# Editing a nanobody against an HdeA/HdeB family protein

The target is an HdeA/HdeB family protein from Marivita.

Target sequence: MIRTAFATCALVLSLASPTVAQNAAKEAECRKQGQIATNIMSERKSGSNARRAERRVIRSLPDDANNYEVAIPALVAWIYSLPEDQMTPEVSNALYQACLAQ

Starting nanobody, numbered sequentially rather than by an antibody scheme: QVQLVESGGGLVQPGGSLRLSCAASGFTFNSYTMNWVRQPPGKGLEWVSGILGLFFLATYADSVEGRFTIIRDNDKKMVYLQMTSLKTEDTAVYYCAREPGGGPSRDVELLDVEGQGTQVTVSS

The two are predicted to dock like this:
Amino acid sequence: MIRTAFATCALVLSLASPTVAQNAAKEAECRKQGQIATNIMSERKSGSNARRAERRVIRSLPDDANNYEVAIPALVAWIYSLPEDQMTPEVSNALYQACLAQ
Amino acid sequence: QVQLVESGGGLVQPGGSLRLSCAASGFTFNSYTMNWVRQPPGKGLEWVSGILGLFFLATYADSVEGRFTIIRDNDKKMVYLQMTSLKTEDTAVYYCAREPGGGPSRDVELLDVEGQGTQVTVSS
């Protein structure tokens, strides 16, 4: 939603509204979750076993995503259980959409 | 310290619906995979459903997929099991369980079953 100041001749500082800022922050957080799934799939496609993928993905987490470390083993186990033909970008989108629905 | 308190069970006819609740306390709820397991009369525990903490991905036993929905509310530290199209074979004591190893293992031997459970009876 774009806010417009129609009725004011006043100079309105174009600050992001709290709702717009909250949505942008939520979307950025959910993209991090989708990217984690992409990174795990990349490890599997490169031949890493699940334990190696866990270590490498945890090690590669940016500082603002360290809270996900405890949940990486479960996500790796799930992704590694998928049939190979289901390792598609739809996996990352599913995590992104599940996060947005929160 | 860790507490899981189940509620919402009852007597219901086949085809009916129930929603179970699990109130969690004493641990960092958001990062744990949470599960529902059940114990039918005279039988051992069987895994029903699990939901990842920070990724919210839900998984289900084949026998309940399409009929049950697991839901978590991290702000309230609650797990729910919405059950629909109930069958007599769903009769069991239902337990909420924390998964200490990261899950979803789908293996009841790896789960912390701590509560008293809640009885679900599906009968005509």

All structures and binding effects described here are computed predictions, not experimental measurements.

## Pro104→Trp

Pro104→Trp, in the binder's CDR3 loop, is predicted to strengthen binding, and this mutant becomes the incumbent. The proline only grazes target Ala74, whereas the tryptophan lies against target Trp78. The likely gain is that a broad indole ring covers hydrophobic helix surface that proline cannot reach.

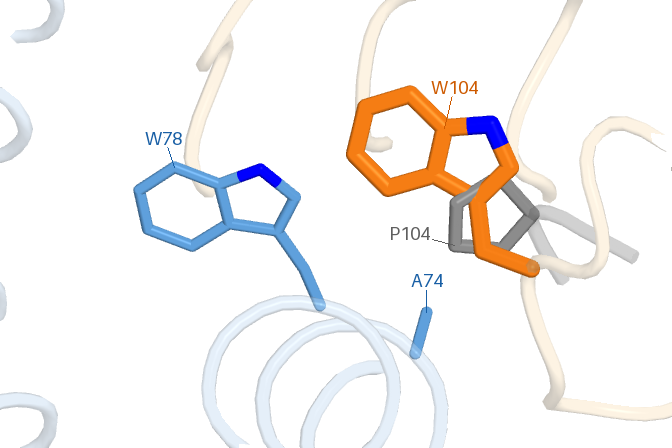
Pro104→Trp beside target Ala74 and Trp78, with the old side chain gray, the new one orange and target residues blue. The close-ups each come from a single predicted structure, whose polar contacts are dashed; the text counts only contacts that most of the models share.

## Ser31→Leu + Phe55→Tyr + Phe56→Gln

Predicted affinity falls sharply with these edits, and the mutant cannot be placed reliably on the target. In the incumbent, Ser31 touches target Val70, Phe56 meets target Gln102, and Phe55 sits among target Gln33, Ile36, Tyr68, Ala71, Ile72, Leu75 and Leu95. Burying a tyrosine hydroxyl in that largely apolar pocket could be costly, but any of the edits may be responsible.

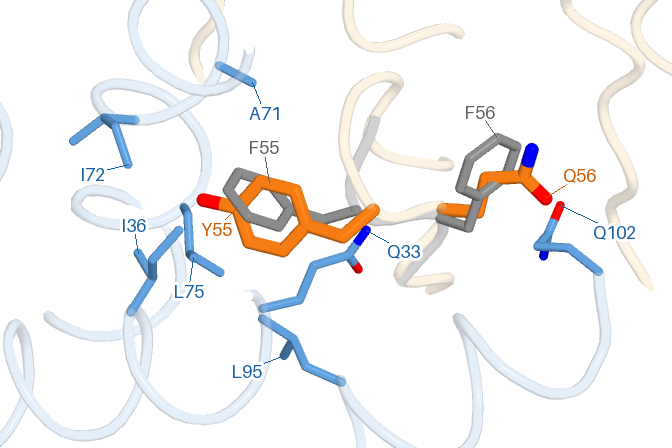
Phe55→Tyr and Phe56→Gln, laid onto the incumbent's pose, with target residues including Ile36, Leu75, Leu95 and Gln102.

## Leu52→Met

Leu52→Met, in CDR2, is predicted to be neutral, so leucine stays. Leucine contacts target Ala74 and Leu75; the longer methionine keeps Leu75 but exchanges Ala74 for Trp78. That looks like an even trade between hydrophobic contacts along the same helix.

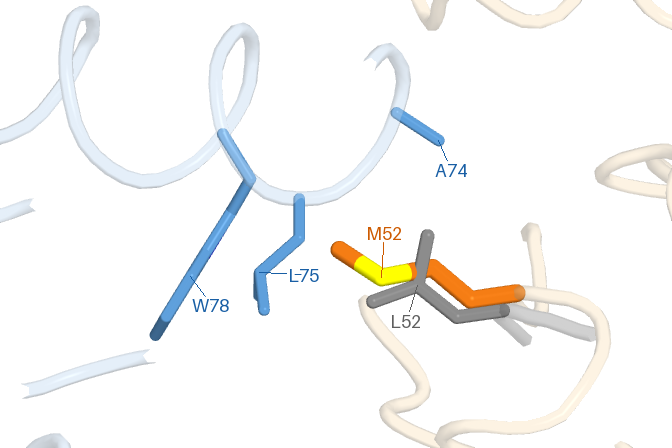
Leu52→Met with target Ala74, Leu75 and Trp78.

## Leu110→Asp

Predicted affinity hardly moves with Leu110→Asp, and the incumbent stands. Neither side chain makes a lasting contact with the target, which probably explains why a charge is tolerated here. Elsewhere, binder Leu52 loses touch with target Ala74 at no evident cost.

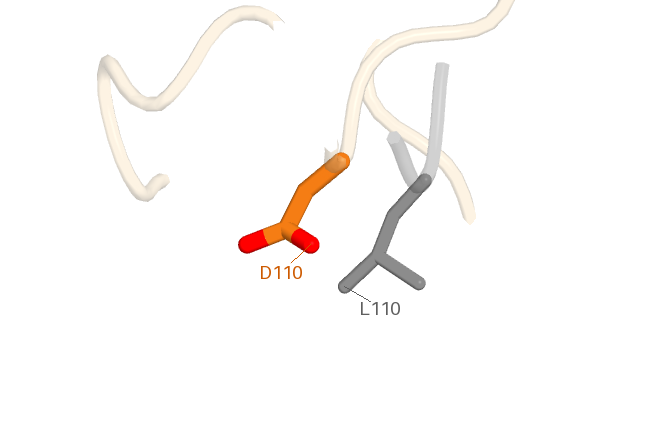
Leu110→Asp, with no target residue near enough to draw.

## Leu52→Trp

Leu52→Trp is predicted to be strongly deleterious and is dropped. Leucine fits against target Ala74 and Leu75, but with tryptophan no convincing bound arrangement emerges. Since flexible methionine is tolerated, the rigid indole is probably too bulky for the space between CDR2 and the helix.

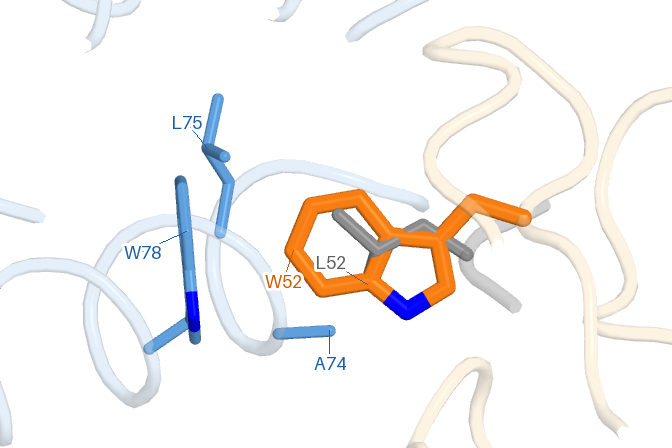
Leu52→Trp with target Ala74, Leu75 and Trp78.

## Arg106→Lys

The conservative edit Arg106→Lys leaves predicted binding about the same and is not kept. Arginine hydrogen-bonds to target Ser81, while lysine retains the charge without settling against the target. The bond seems to be worth little, as is common where water competes for polar groups.

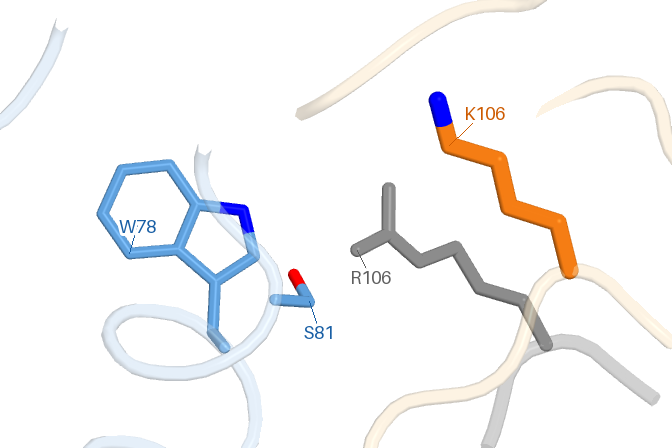
Arg106→Lys near target Trp78 and Ser81.

## Ser31→Trp

Ser31→Trp, in CDR1, is predicted to weaken binding greatly, so serine remains. The small serine rests against target Val70, whereas the mutant has no dependable placement. A large ring here may hold the binder too far from the target for the other loops to seat.

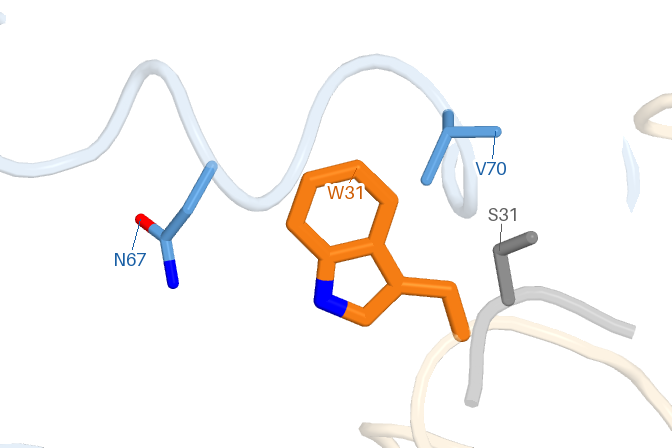
Ser31→Trp near target Asn67 and Val70.

## Pro100→Arg

With Pro100→Arg, predicted affinity rises substantially, giving a new incumbent that carries Arg100 and Trp104. Neither proline nor arginine consistently touches the target. The changes lie elsewhere: binder Trp104 gains contact with target Ser81, and binder Leu54 leaves target Tyr68. Removing proline's backbone restraint may let CDR3 settle more favorably, though the contacts alone do not explain so large a gain.

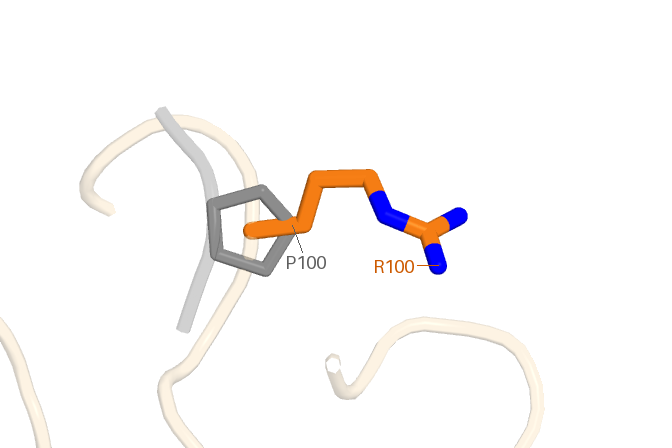
Pro100→Arg, with no target residue near enough to draw.

## Phe55→Ile + Phe56→Leu + Trp104→Tyr

Together these edits are predicted to be highly deleterious, and none is retained. Ile55 keeps target Gln33, Ala71 and Leu75 but loses phenylalanine's reach to Ile36, Tyr68 and Leu95. Leu56 still meets target Gln102. Tyr104 holds target Ala74, Ala77 and Trp78 but misses Ser81, and binder Ser31 comes away from target Val70. Each side chain shrinks, so poorer filling of the interface is plausible, although the individual costs cannot be separated here.

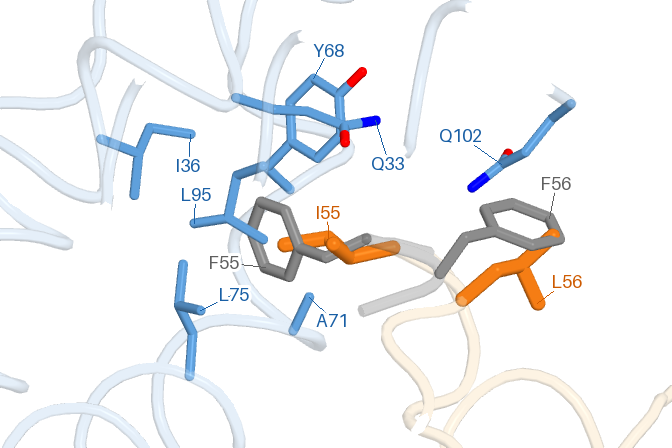
Phe55→Ile and Phe56→Leu with target residues including Ile36, Tyr68, Leu75, Leu95 and Gln102.

## Leu52→Met, with Arg100 present

This time Leu52→Met is predicted to weaken binding, and the incumbent holds. Methionine keeps leucine's contacts with target Ala74 and Leu75 and adds Trp78, but binder Thr59 loses that same tryptophan, while binder Leu54 regains target Tyr68. Methionine may be competing with a neighbor for Trp78, so an added contact need not be a net gain.

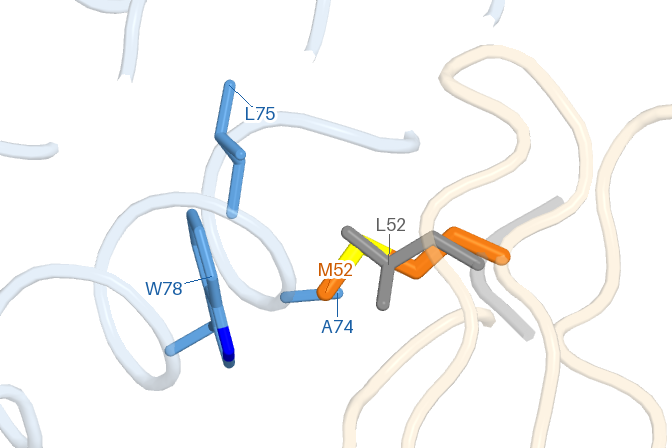
Leu52→Met beside target Ala74, Leu75 and Trp78.

## Thr33→Val + Gly102→Val + Gly103→Ile

Predicted affinity falls steeply for this mutant, which is discarded. In the incumbent, all these binder positions skim target Ala74, and Gly102 also brushes target Pro73; the mutant yields no trustworthy complex. Branched side chains in place of glycines could crowd the helix or prevent the turn CDR3 needs, though Val33 may also contribute.

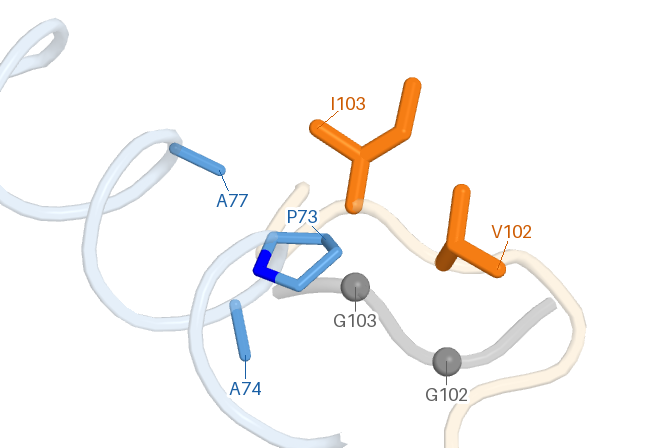
Gly102→Val and Gly103→Ile, laid onto the incumbent's pose, with target Pro73, Ala74 and Ala77.

## Leu52→Met + Trp104→Leu + Ser105→Thr

This combination is predicted to weaken binding severely and is set aside. Trp104 spans target Ala74, Ala77, Trp78 and Ser81, but Leu104 holds none of them, and position 105 stays off the target either way. The binder shifts: Met52 keeps only target Ala74, and Ser31 and Thr59 lose target Val70 and Trp78, respectively. New contacts from Leu54 to target Tyr68 and Phe56 to target Ala98 do not compensate. Loss of the indole is a reasonable suspect, but it is not tested alone.

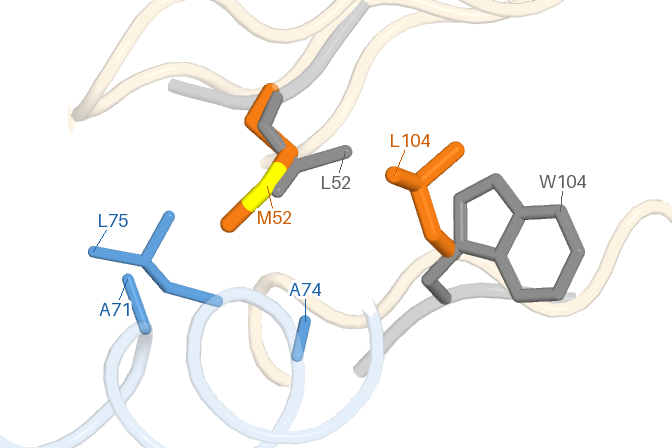
Trp104→Leu and Leu52→Met, with the incumbent laid onto the mutant's pose, near target Ala71, Ala74 and Leu75.

## Phe56→Pro

Phe56→Pro is predicted to be strongly deleterious, so phenylalanine stays. Proline keeps target Gln102 and actually adds Leu95, Ala98 and Cys99. Meanwhile binder Leu54 regains target Tyr68, and binder Trp104 loses target Ser81. The local contacts do not account for the result; proline may strain the CDR2 backbone, or the aromatic ring itself may matter.

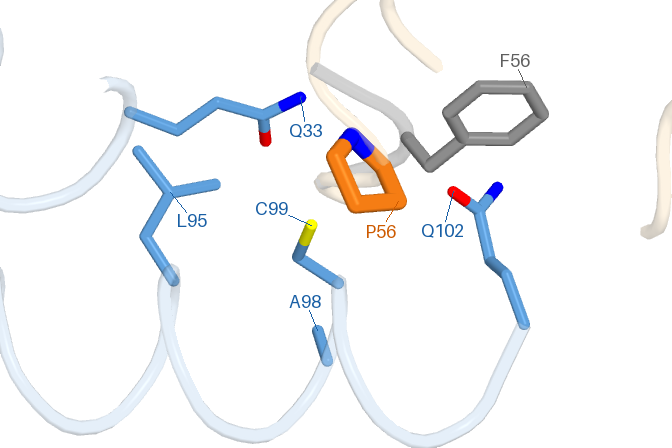
Phe56→Pro with target Gln33, Leu95, Ala98, Cys99 and Gln102.

## Leu52→Val + Leu57→Arg + Gly102→Leu

Predicted affinity falls far below that of the incumbent, which is kept, and the mutant's position on the target is uncertain. Before the edits, Leu52 touches target Ala74 and Leu75, Leu57 lies against target Trp78, Ala94 and Leu95, and Gly102 skims target Pro73 and Ala74. A shorter side chain at 52, a charge on an apolar patch at 57 and bulk at 102 could each do harm.

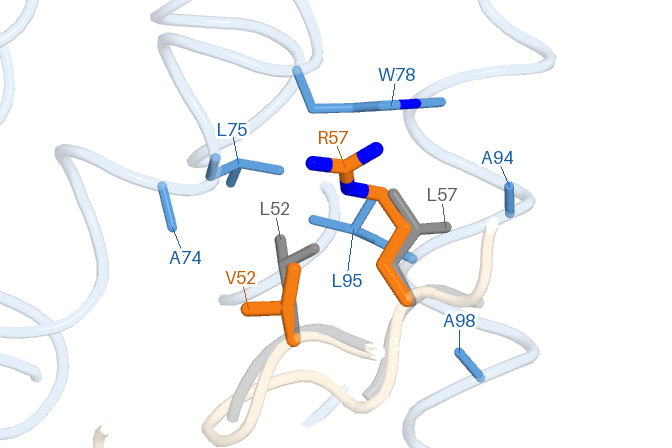
Leu57→Arg and Leu52→Val, laid onto the incumbent's pose, with target residues including Leu75, Trp78, Ala94 and Leu95.

## Gly103→Leu

On its own, Gly103→Leu is predicted to weaken binding greatly and is rejected. Glycine lightly brushes target Ala74, while leucine finds no stable partner. The binder moves, with Trp104 losing target Ser81 and Leu54 picking up target Tyr68. Glycine's small size or backbone freedom probably helps position the adjacent tryptophan.

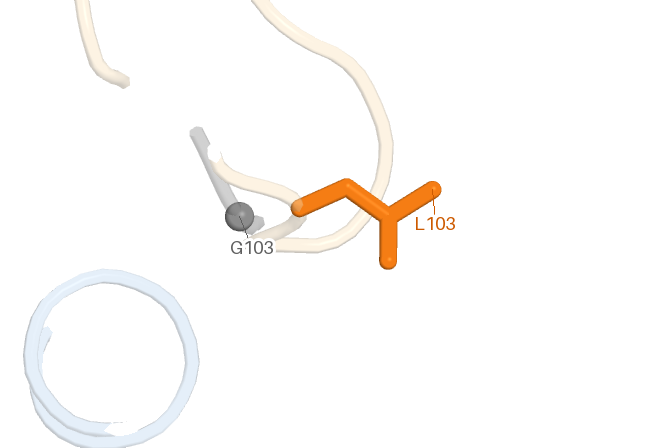
Gly103→Leu, with the incumbent laid onto the mutant's pose and no target residue near enough to draw.

## Phe56→Leu

Predicted affinity falls sharply with Phe56→Leu, leaving the incumbent in place. Both residues contact target Gln102, and the only other change is binder Leu54 returning to target Tyr68, so the contacts explain little. With proline also disfavored, the flat aromatic ring seems important. This edit could by itself account for the earlier loss in the mutant that paired it with Ile55 and Tyr104.

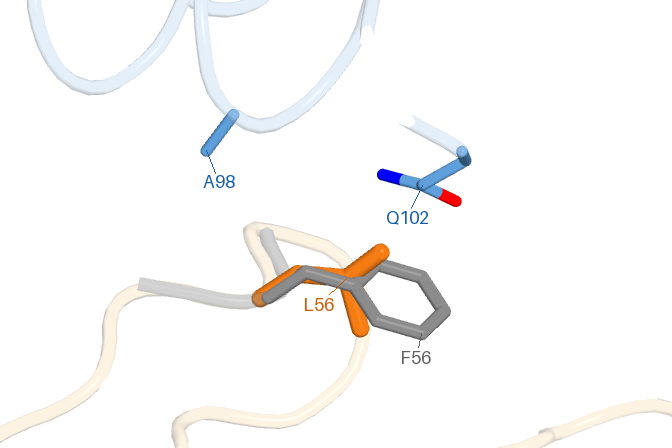
Phe56→Leu with target Ala98 and Gln102.

## Ser31→Pro

Ser31→Pro is predicted to be deleterious, though less so than tryptophan, and is not carried forward. Proline touches target Val70 as serine does, and binder Leu54 even gains a backbone hydrogen bond to target Gln33. The penalty is not apparent from these contacts; it may come from stiffening CDR1 or losing the hydroxyl.

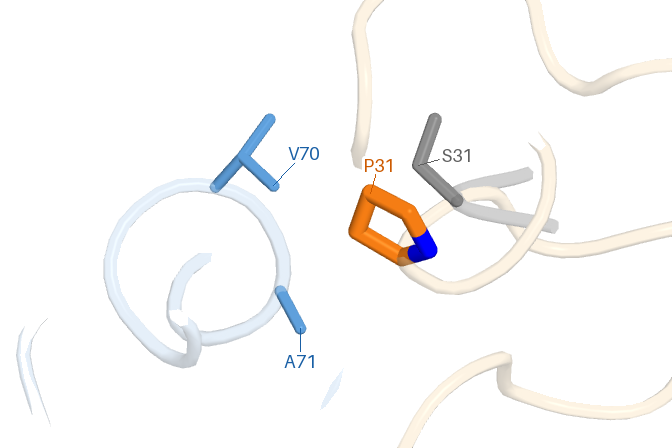
Ser31→Pro with target Val70 and Ala71.

## Ser31→Thr + Leu52→Met + Leu110→Asp

This combination is predicted to be beneficial, and the mutant becomes the incumbent. Thr31 retains serine's hydroxyl and its contact with target Val70, Met52 adds target Trp78 to leucine's Ala74 and Leu75, and position 110 remains off the interface. Threonine's extra methyl may suit the valine, but this edit is never tested alone. Met52 by itself is predicted to be neutral or deleterious, and Asp110 neutral in an earlier incumbent, so the gain may also depend on the combination.

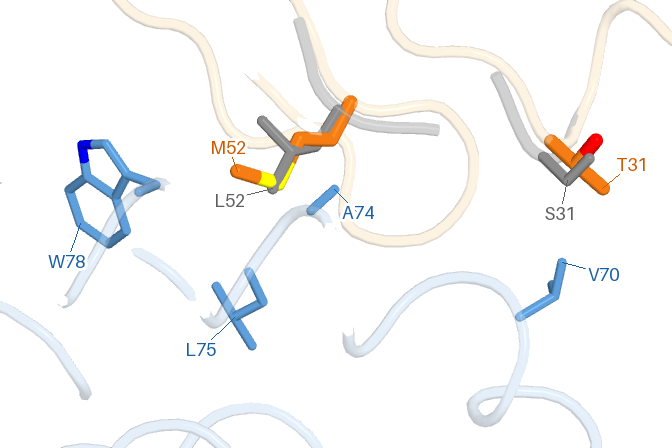
Leu52→Met and Ser31→Thr with target Val70, Ala74, Leu75 and Trp78.

## The final design and what the target favors

The best design carries Ser31→Thr + Leu52→Met + Pro100→Arg + Pro104→Trp + Leu110→Asp. Its interface is modelled with confidence, and its predicted affinity is far above that of the starting nanobody.

Final sequence: QVQLVESGGGLVQPGGSLRLSCAASGFTFNTYTMNWVRQPPGKGLEWVSGIMGLFFLATYADSVEGRFTIIRDNDKKMVYLQMTSLKTEDTAVYYCARERGGGWSRDVEDLDVEGQGTQVTVSS

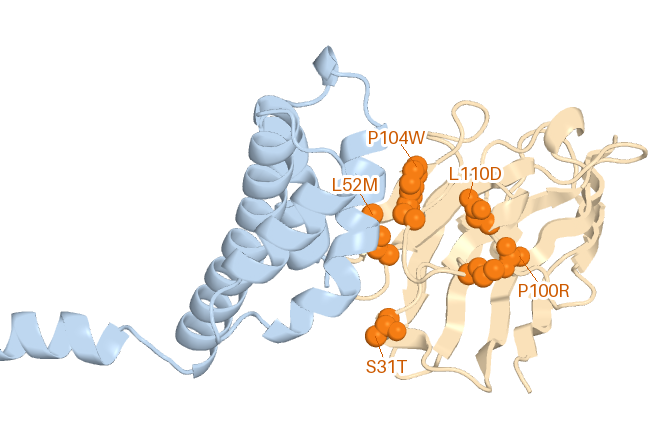
The whole final complex, with the target pale blue, the binder pale orange and side chains that differ from the start as orange spheres.

The predictions favor a hydrophobic, aromatic binder surface laid across the target's helices. Binder Phe55 fills the site formed by target Gln33, Ile36, Tyr68, Ala71, Leu75 and Leu95, while Leu54 touches target Ala71 and Phe56 meets target Gln102. Binder Met52, Leu57, Thr59 and Trp104 gather around target Trp78, with Trp104 also covering target Ala74, Ala77 and Ser81.

Around that core, the binder does best in the predictions with a small hydroxyl residue at 31, glycine at 103, and arginine rather than proline at 100. Position 52 takes leucine, or methionine in suitable company, and 106 and 110 tolerate the edits tried. The predictions argue against tryptophan at 31 or 52, proline at 31, and exchanging Phe56 for leucine or proline. On the weaker evidence of combined edits, they also discourage shrinking Phe55 or Trp104, charging position 57, and adding bulk at Gly102.